# Mutating a minibinder against a bacterial cupin domain-containing protein

Target, a bacterial cupin domain-containing protein: MSERDVFPDFIRALPMVDSPLASLRGWMLQTGQALAMFYEIPDGVDVPEHAHGAQWGVVLEGSIDFTIGGETRTYGRGDAYFVPDDVAHSAVIHPGYVGIDVFADADRYRPREED

Starting binder: MSENERKFEEFKREVERELERVLSLYKSEDLKEAVRLIIELGLKGAEENIDEITPEELEKVMEIIRAFLDLAEREARR

The two are predicted to dock like this:
């Protein structure tokens, strides 16, 4: 196992996200009411502006420039963020980002279909 | 102290007890540290934003944290 693996194997065994953003790697823990996403985004990604149910998360490694309601902040290791319900937001996720988000919309993402 | 804060404080104590019990099942110190870090950051994230989240949103955060603990316990007993 590489020194860069933040998430242990049992997290990496969770269903992976089906995302149109090819550089977005995530593992999904879904309940009936909410979704947690464990992200590894080694190459970074720009996330276009959008809105949905409330979202909050923490940065484990790397950084993200998060624009929430028109205000941009940089969040780094150990920082937490919160996006209120239906507030427009966008992000620049820098290479090497590792983080965890929790979404109030349990269906925010769908898992990849595996046969 | 708000109702959300009171509820979260009770929950936090519950999680801390359950975390120590679950960690005691692990032999790998690296796994213990990873699981502890994830739980501690999840609790920190909820706590820092406790004044901005609704009671319904708090229930969802608590459900996710419990689900993660259950997952971690199942792994420890594998």
């Amino acid at each position: 196992m590489s020194e860069r693996d933040v998430f242990p194997d049992f997290i990496r065994a969770l269903p992976m996200v089906d995302s149109p953003l090819a550089s977005l790697r995530g593992w999904m823990l879904q309940t009936g009411q909410a979704l947690a996403m464990f992200y590894e985004i080694p190459d970074g990604v720009d996330v276009p502006e959008h809105a949905h149910g409330a979202q909050w998360g923490v940065v484990l490694e790397g950084s993200i420039d998060f624009t929430i309601g028109g205000e941009t902040r940089t969040y780094g290791r150990g920082d937490a963020y919160f996006v209120p319900d239906d507030v427009a937001h966008s992000a620049v996720i820098h290479p090497g980002y590792v983080g965890i988000d929790v979404f109030a919309d349990a269906d925010r993402y769908r898992p990849r279909e595996e046969d | 102290m708000s109702e959300n804060e009171r509820k979260f404080e009770e929950f936090k104590r519950e999680v801390e007890r359950e975390l120590e019990r679950v960690l005691s099942l692990y032999k790998s110190e690296d796994l213990k540290e990873a699981v502890r870090l994830i739980i501690e950051l999840g609790l920190k994230g909820a706590e820092e934003n406790i004044d901005e989240i609704t009671p319904e949103e708090l229930e969802k955060v608590m459900e996710i944290i419990r689900a993660f603990l259950d997952l971690a316990e199942r792994e420890a007993r594998r």

All structures and mutation effects were inferred from computational predictions, not measured.

## Step 1

The binder was mutated from F to L at position 68, in helix 3, where the ring touched target F10, I11 and F38. This was likely a setback. Leucine kept target F38 and reached L29 but lost F10 and I11, suggesting that the larger ring filled this hydrophobic patch better.

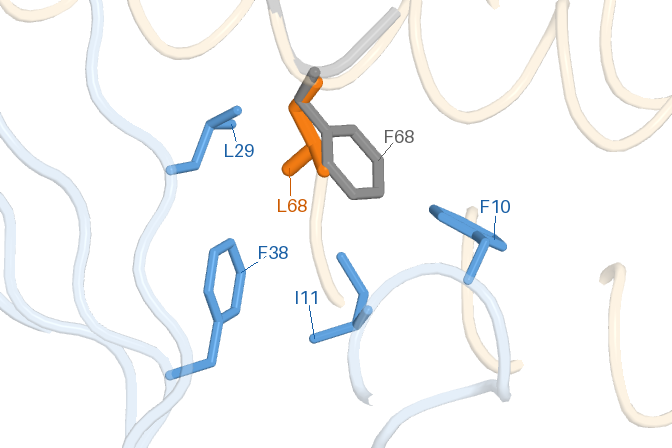
F to L at position 68 (old gray, new orange), with target F10, I11, L29 and F38 (blue). Dashes in these pictures mark polar contacts in a single prediction; the text follows the consensus of the predictions, so the two can differ.

## Step 2

E to N at position 48 accompanied E to L at position 75. The glutamates had grazed target A80 and rested on target F10, respectively. The pair appeared to impair predicted binding severely. No reliable pose emerged, leaving the cause unresolved.

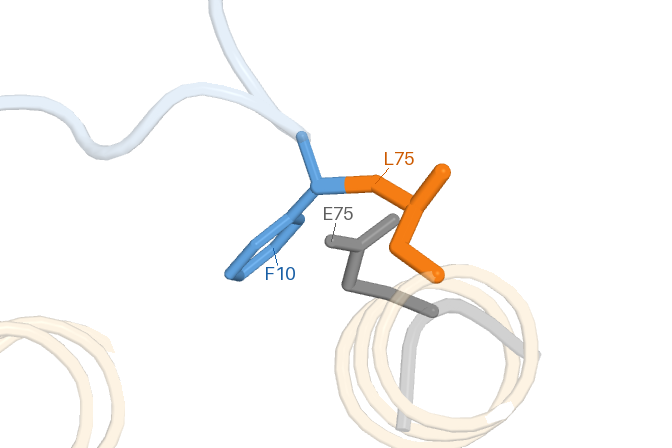
E to L at position 75, with target F10.

## Step 3

V to W at position 61 and A to F at position 67 enlarged helix 3 residues touching target W56 and L29, respectively. Judged against the current lead, they greatly diminished predicted binding. Tryptophan added target F82 and V102, phenylalanine added T31, and binder E63 switched its hydrogen bond from target Q33 to T31. Either ring may have crowded a snug interface.

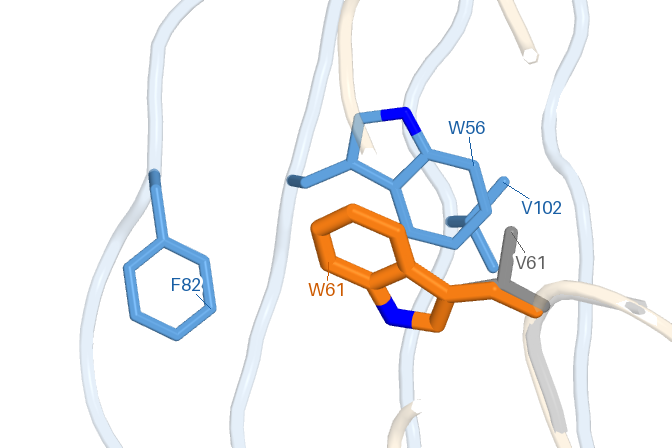
V to W at position 61, with target W56, F82 and V102.

## Step 4

E to A at position 48 shortened the helix 2 residue grazing target A80. Predicted outcome: essentially unchanged affinity. Alanine made no lasting contact, and binder E63 lost its hydrogen bond to target Q33, so neither interaction seemed essential.

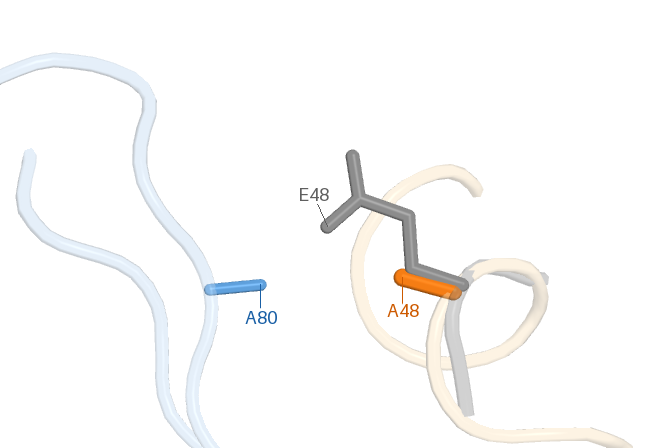
E to A at position 48, with target A80.

## Step 5

E to Q at position 63 came with A to L at position 72. The glutamate had touched target T31 and hydrogen-bonded to Q33; the alanine lay against target F10. With both mutations, predicted affinity fell sharply. Glutamine kept only packing against Q33, leucine still met F10, and binder L31 lost target P8. Lost polar contact or added bulk could have been responsible.

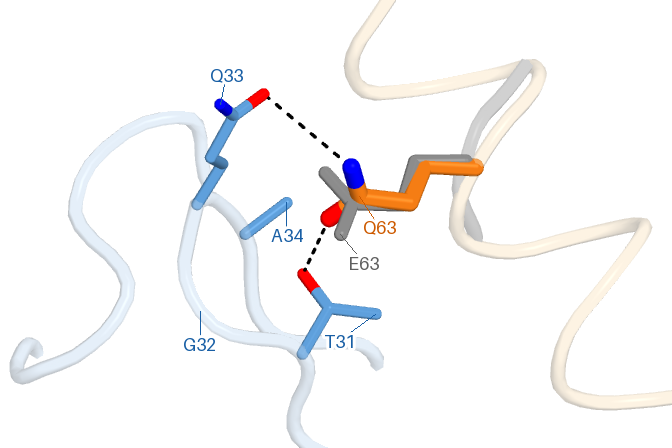
E to Q at position 63, with target T31, G32, Q33 and A34.

## Step 6

E to D at position 52, beside target F82, joined I to E at position 64, against target A34, L35, A36 and V102. The short version: much worse predicted binding. The binder could not be placed confidently. Burying a charge at 64 was a plausible cause, though not isolated.

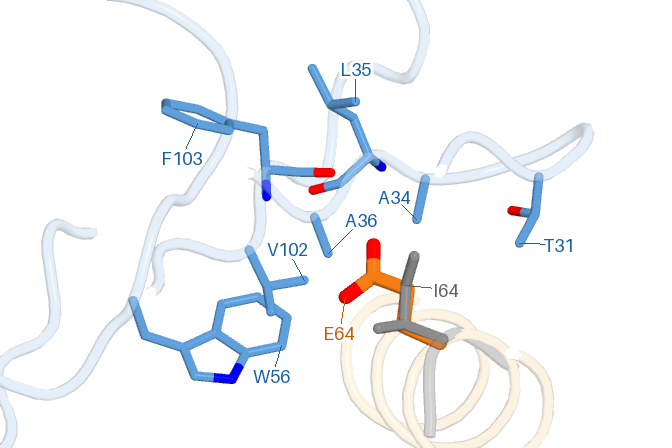
I to E at position 64, laid onto the earlier pose, with target A34, L35, A36 and V102.

## Step 7

A to V at position 46 altered a helix 2 residue with no stable target contact. This was likely an improvement, and the variant became the current lead. Valine made no stable contact either, although binder E63 gained a hydrogen bond to target T31. The contacts did not clearly explain the gain.

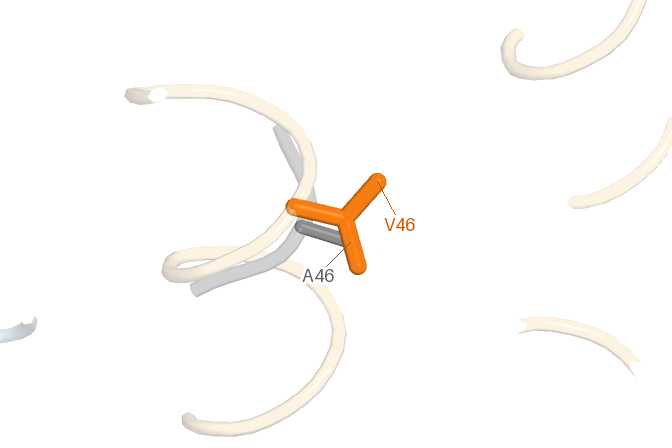
A to V at position 46, with no target residue close enough to draw.

## Step 8

G to I at position 42 added a side chain where helix 2 had no persistent target contact. It appeared to have little effect on predicted binding and was not kept. Isoleucine only brushed target V58 and I100, perhaps too lightly to matter.

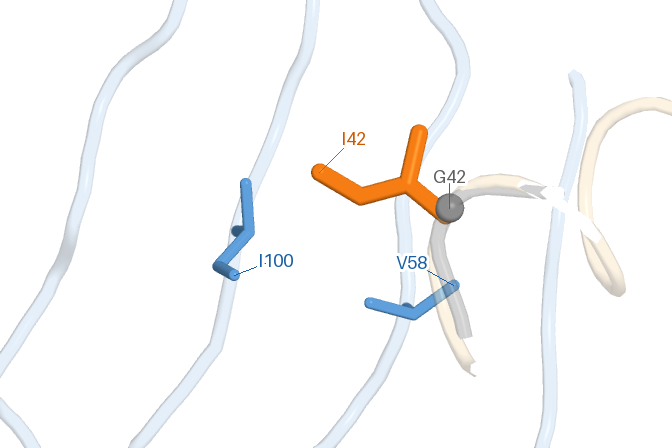
G to I at position 42, with target V58 and I100.

## Step 9

L to E at position 41 accompanied K to E at position 44. Leucine had touched target V58, L60 and G78, while lysine hydrogen-bonded to the G78 backbone. Against the current lead, the pair conferred no clear change in predicted binding. Only the L60 contact survived, suggesting a tolerant part of the interface.

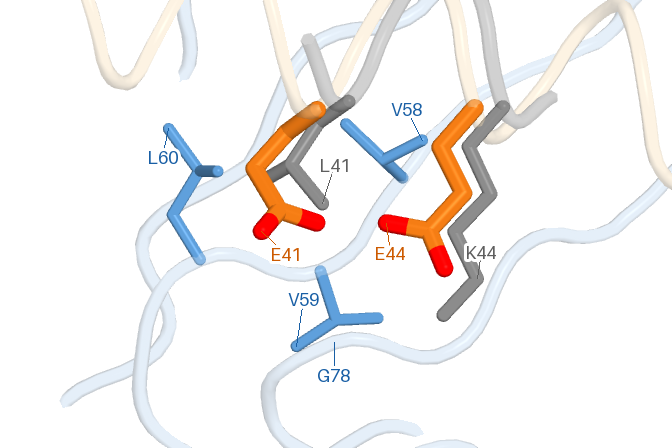
L to E at position 41 and K to E at position 44, with target V58, L60 and G78.

## Step 10

I to Y at position 64 replaced the side chain nestled against target A34, L35, A36 and V102. Predicted outcome: a large loss of affinity. Tyrosine exchanged target A34 and L35 for W56, while binder I53 lost W56 and binder E57 gained target F82. The ring was probably too large for this site.

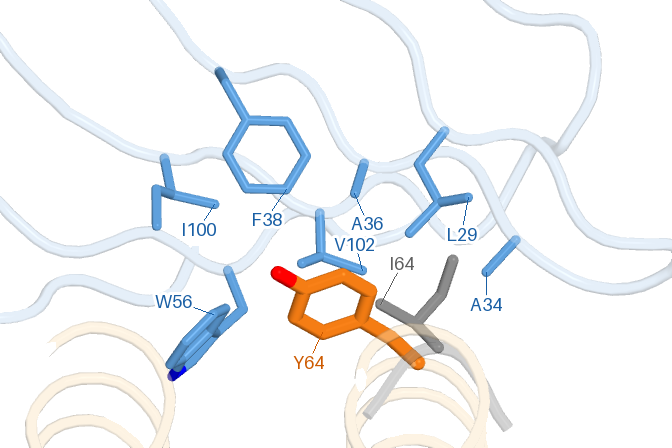
I to Y at position 64, with target A34, A36, W56 and V102.

## Step 11

V to I at position 35 extended a helix 2 residue resting on target F10. With this mutation, predicted affinity stayed about where it was. Isoleucine kept F10 while binder L31 lost it, possibly an even trade.

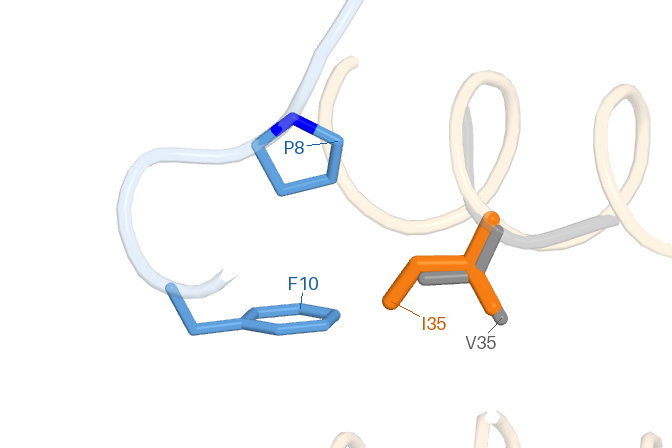
V to I at position 35, with target P8 and F10.

## Step 12

G to A at position 45 added a methyl group where helix 2 skimmed target A80. In short, predicted binding hardly changed. Alanine's contacts with target W56, G57, V58 and A80 were presumably too faint to help. A salt bridge also appeared between binder D30 and target R4.

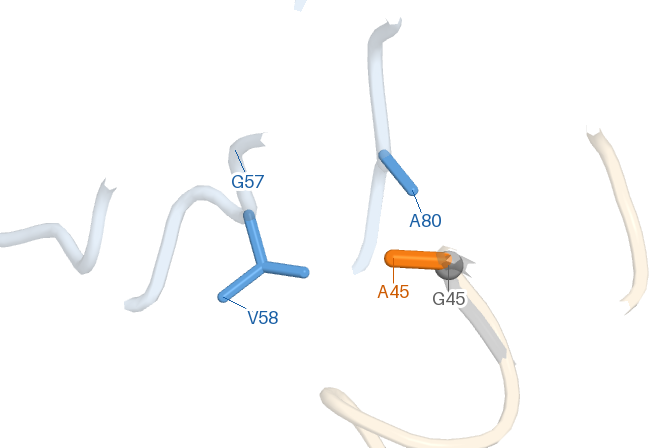
G to A at position 45, with target G57, V58 and A80.

## Step 13

I to L at position 64 moved a branch in the side chain facing target A34, L35, A36 and V102. This was likely a setback. Leucine kept those partners and added target L29 and T31, while binder E63 lost its packing against target Q33. Shape seemed to matter beyond hydrophobicity alone.

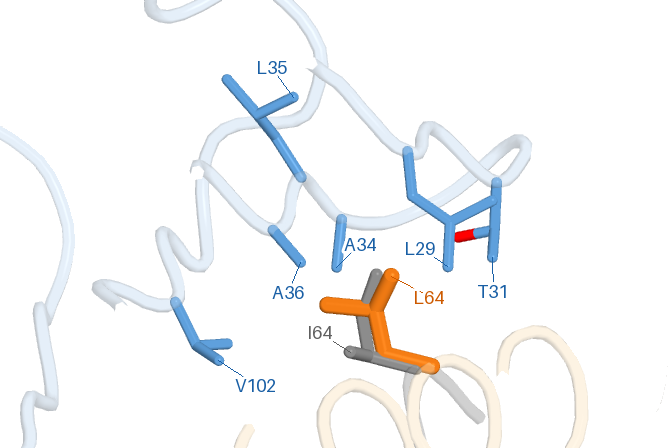
I to L at position 64, with target L29, T31, A34, L35, A36 and V102.

## Step 14

E to N at position 57 removed a helix 3 charge lying against target A54 and W56. It appeared to leave predicted binding unchanged. Asparagine kept W56 and hydrogen-bonded to target D85, perhaps offsetting the loss of A54.

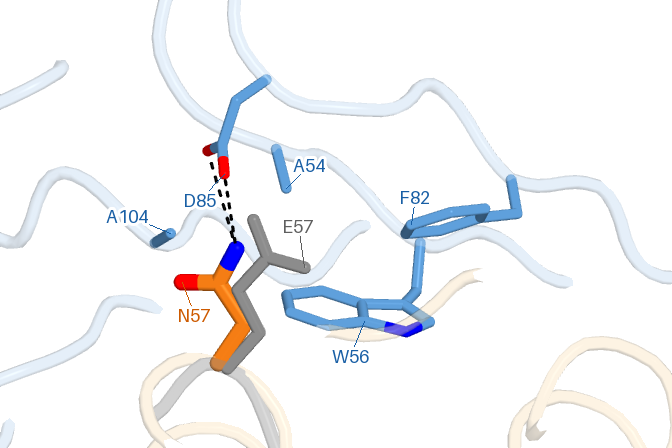
E to N at position 57, with target A54, W56 and D85.

## Step 15

G to I at position 42 was combined with I to M at position 53. Glycine had lacked stable contacts, while the loop isoleucine touched target W56 and F82. Judged against the current lead, the pair improved predicted binding, and both were carried forward.

Methionine kept both partners, and binder I42 met target W56 and I100. Binder V46 also reached W56, and the binder G45 backbone hydrogen-bonded to it. Binder K60 gained target A34, while binder L41 and E57 lost target V58 and W56, respectively. Since I42 alone had been neutral, methionine may have helped helix 2 settle around W56.

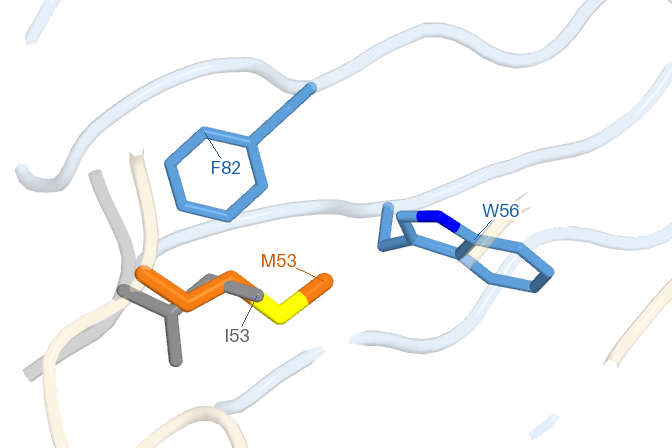
I to M at position 53, with target W56 and F82.

## Step 16

E to T at position 52, beside target F82, accompanied I to M at position 64, against target A34, L35, A36 and V102. Predicted outcome: a steep loss of affinity. Both retained their partners, and methionine spread to target L29 and T31. Binder K60 and A67 lost target A34 and L29, respectively, and binder E63 lost its hydrogen bond to the target Q33 backbone. The resemblance to step 13 implicated position 64 without isolating it.

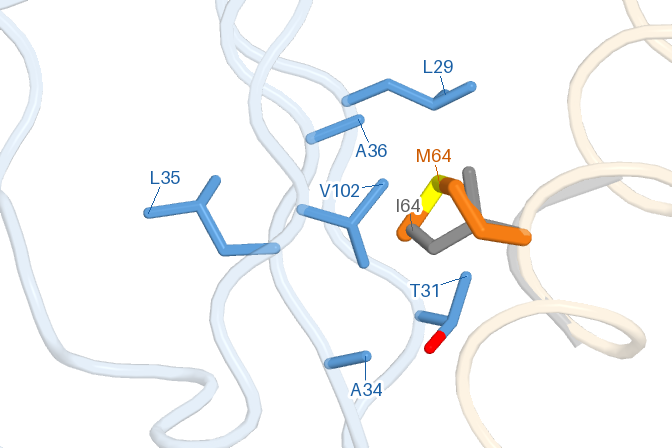
I to M at position 64, with target L29, T31, A34, L35, A36 and V102.

## Step 17

A to D at position 34 came with K to G at position 44. Alanine had brushed target V6 and P8; lysine had hydrogen-bonded to the target G78 backbone. With both mutations, predicted affinity held roughly steady. Binder D34 touched P8 and, like binder D30, formed a salt bridge with target R4, while the G78 bond vanished. These changes may have cancelled or mattered little.

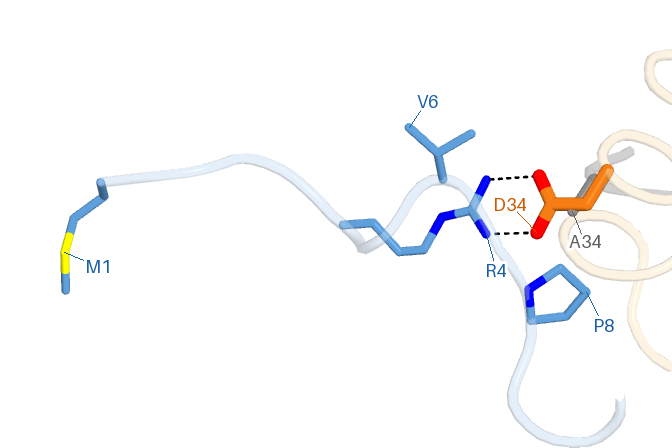
A to D at position 34, with target M1, R4, V6 and P8.

## Step 18

I to L at position 42, against target W56 and I100, joined M to I at position 53, against target W56 and F82. The short version: likely no change, so the current lead stood. Isoleucine kept both partners, but leucine only grazed target V58, I100 and V102, and binder G45 and V46 lost W56. New contacts from binder I38 to target F7 and binder L41 to target V58 and G78 may have compensated.

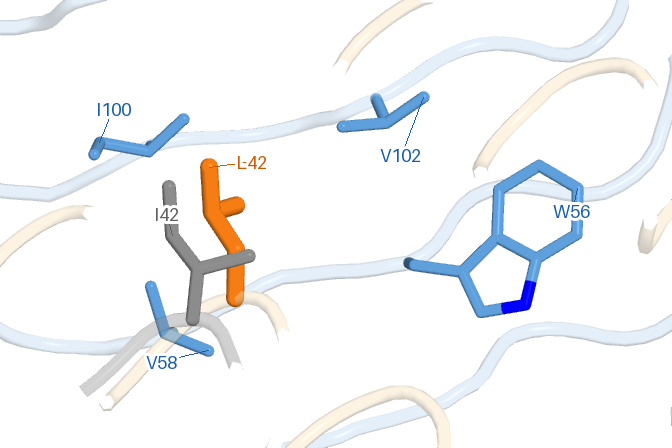
I to L at position 42, with target W56, V58, I100 and V102.

## Final design and target preferences

The best design carried A to V at position 46, G to I at position 42 and I to M at position 53. It was predicted to bind better than the start, with a confidently modelled interface.

Final binder: MSENERKFEEFKREVERELERVLSLYKSEDLKEAVRLIIELILKGVEENIDEMTPEELEKVMEIIRAFLDLAEREARR

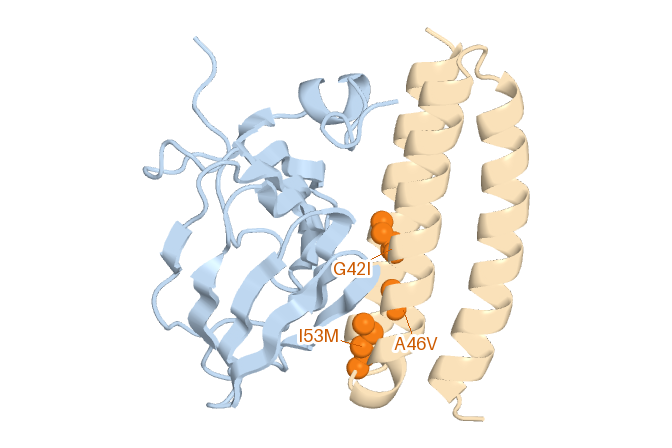
The final complex, with the target pale blue, the binder pale orange and mutated side chains as orange spheres.

The predictions favored closely fitted hydrophobic side chains on helix 3: isoleucine at 64 against target A34, L35, A36 and V102, and phenylalanine at 68 against target F10, I11 and F38. Around target W56, they favored binder V46 and the I42 and M53 pair, although L42 with I53 did about as well. Binder positions 34, 35, 41, 44, 45, 48 and 57 each tolerated a substitution, and salt bridges to target R4 brought no evident benefit.

The predictions argued against reshaping binder I64 or shrinking F68. Paired mutations also cautioned against large rings at 61 and 67, Q63 with L72, and N48 with L75. Overall, they favored side chains that fitted this surface over those that merely touched more of it.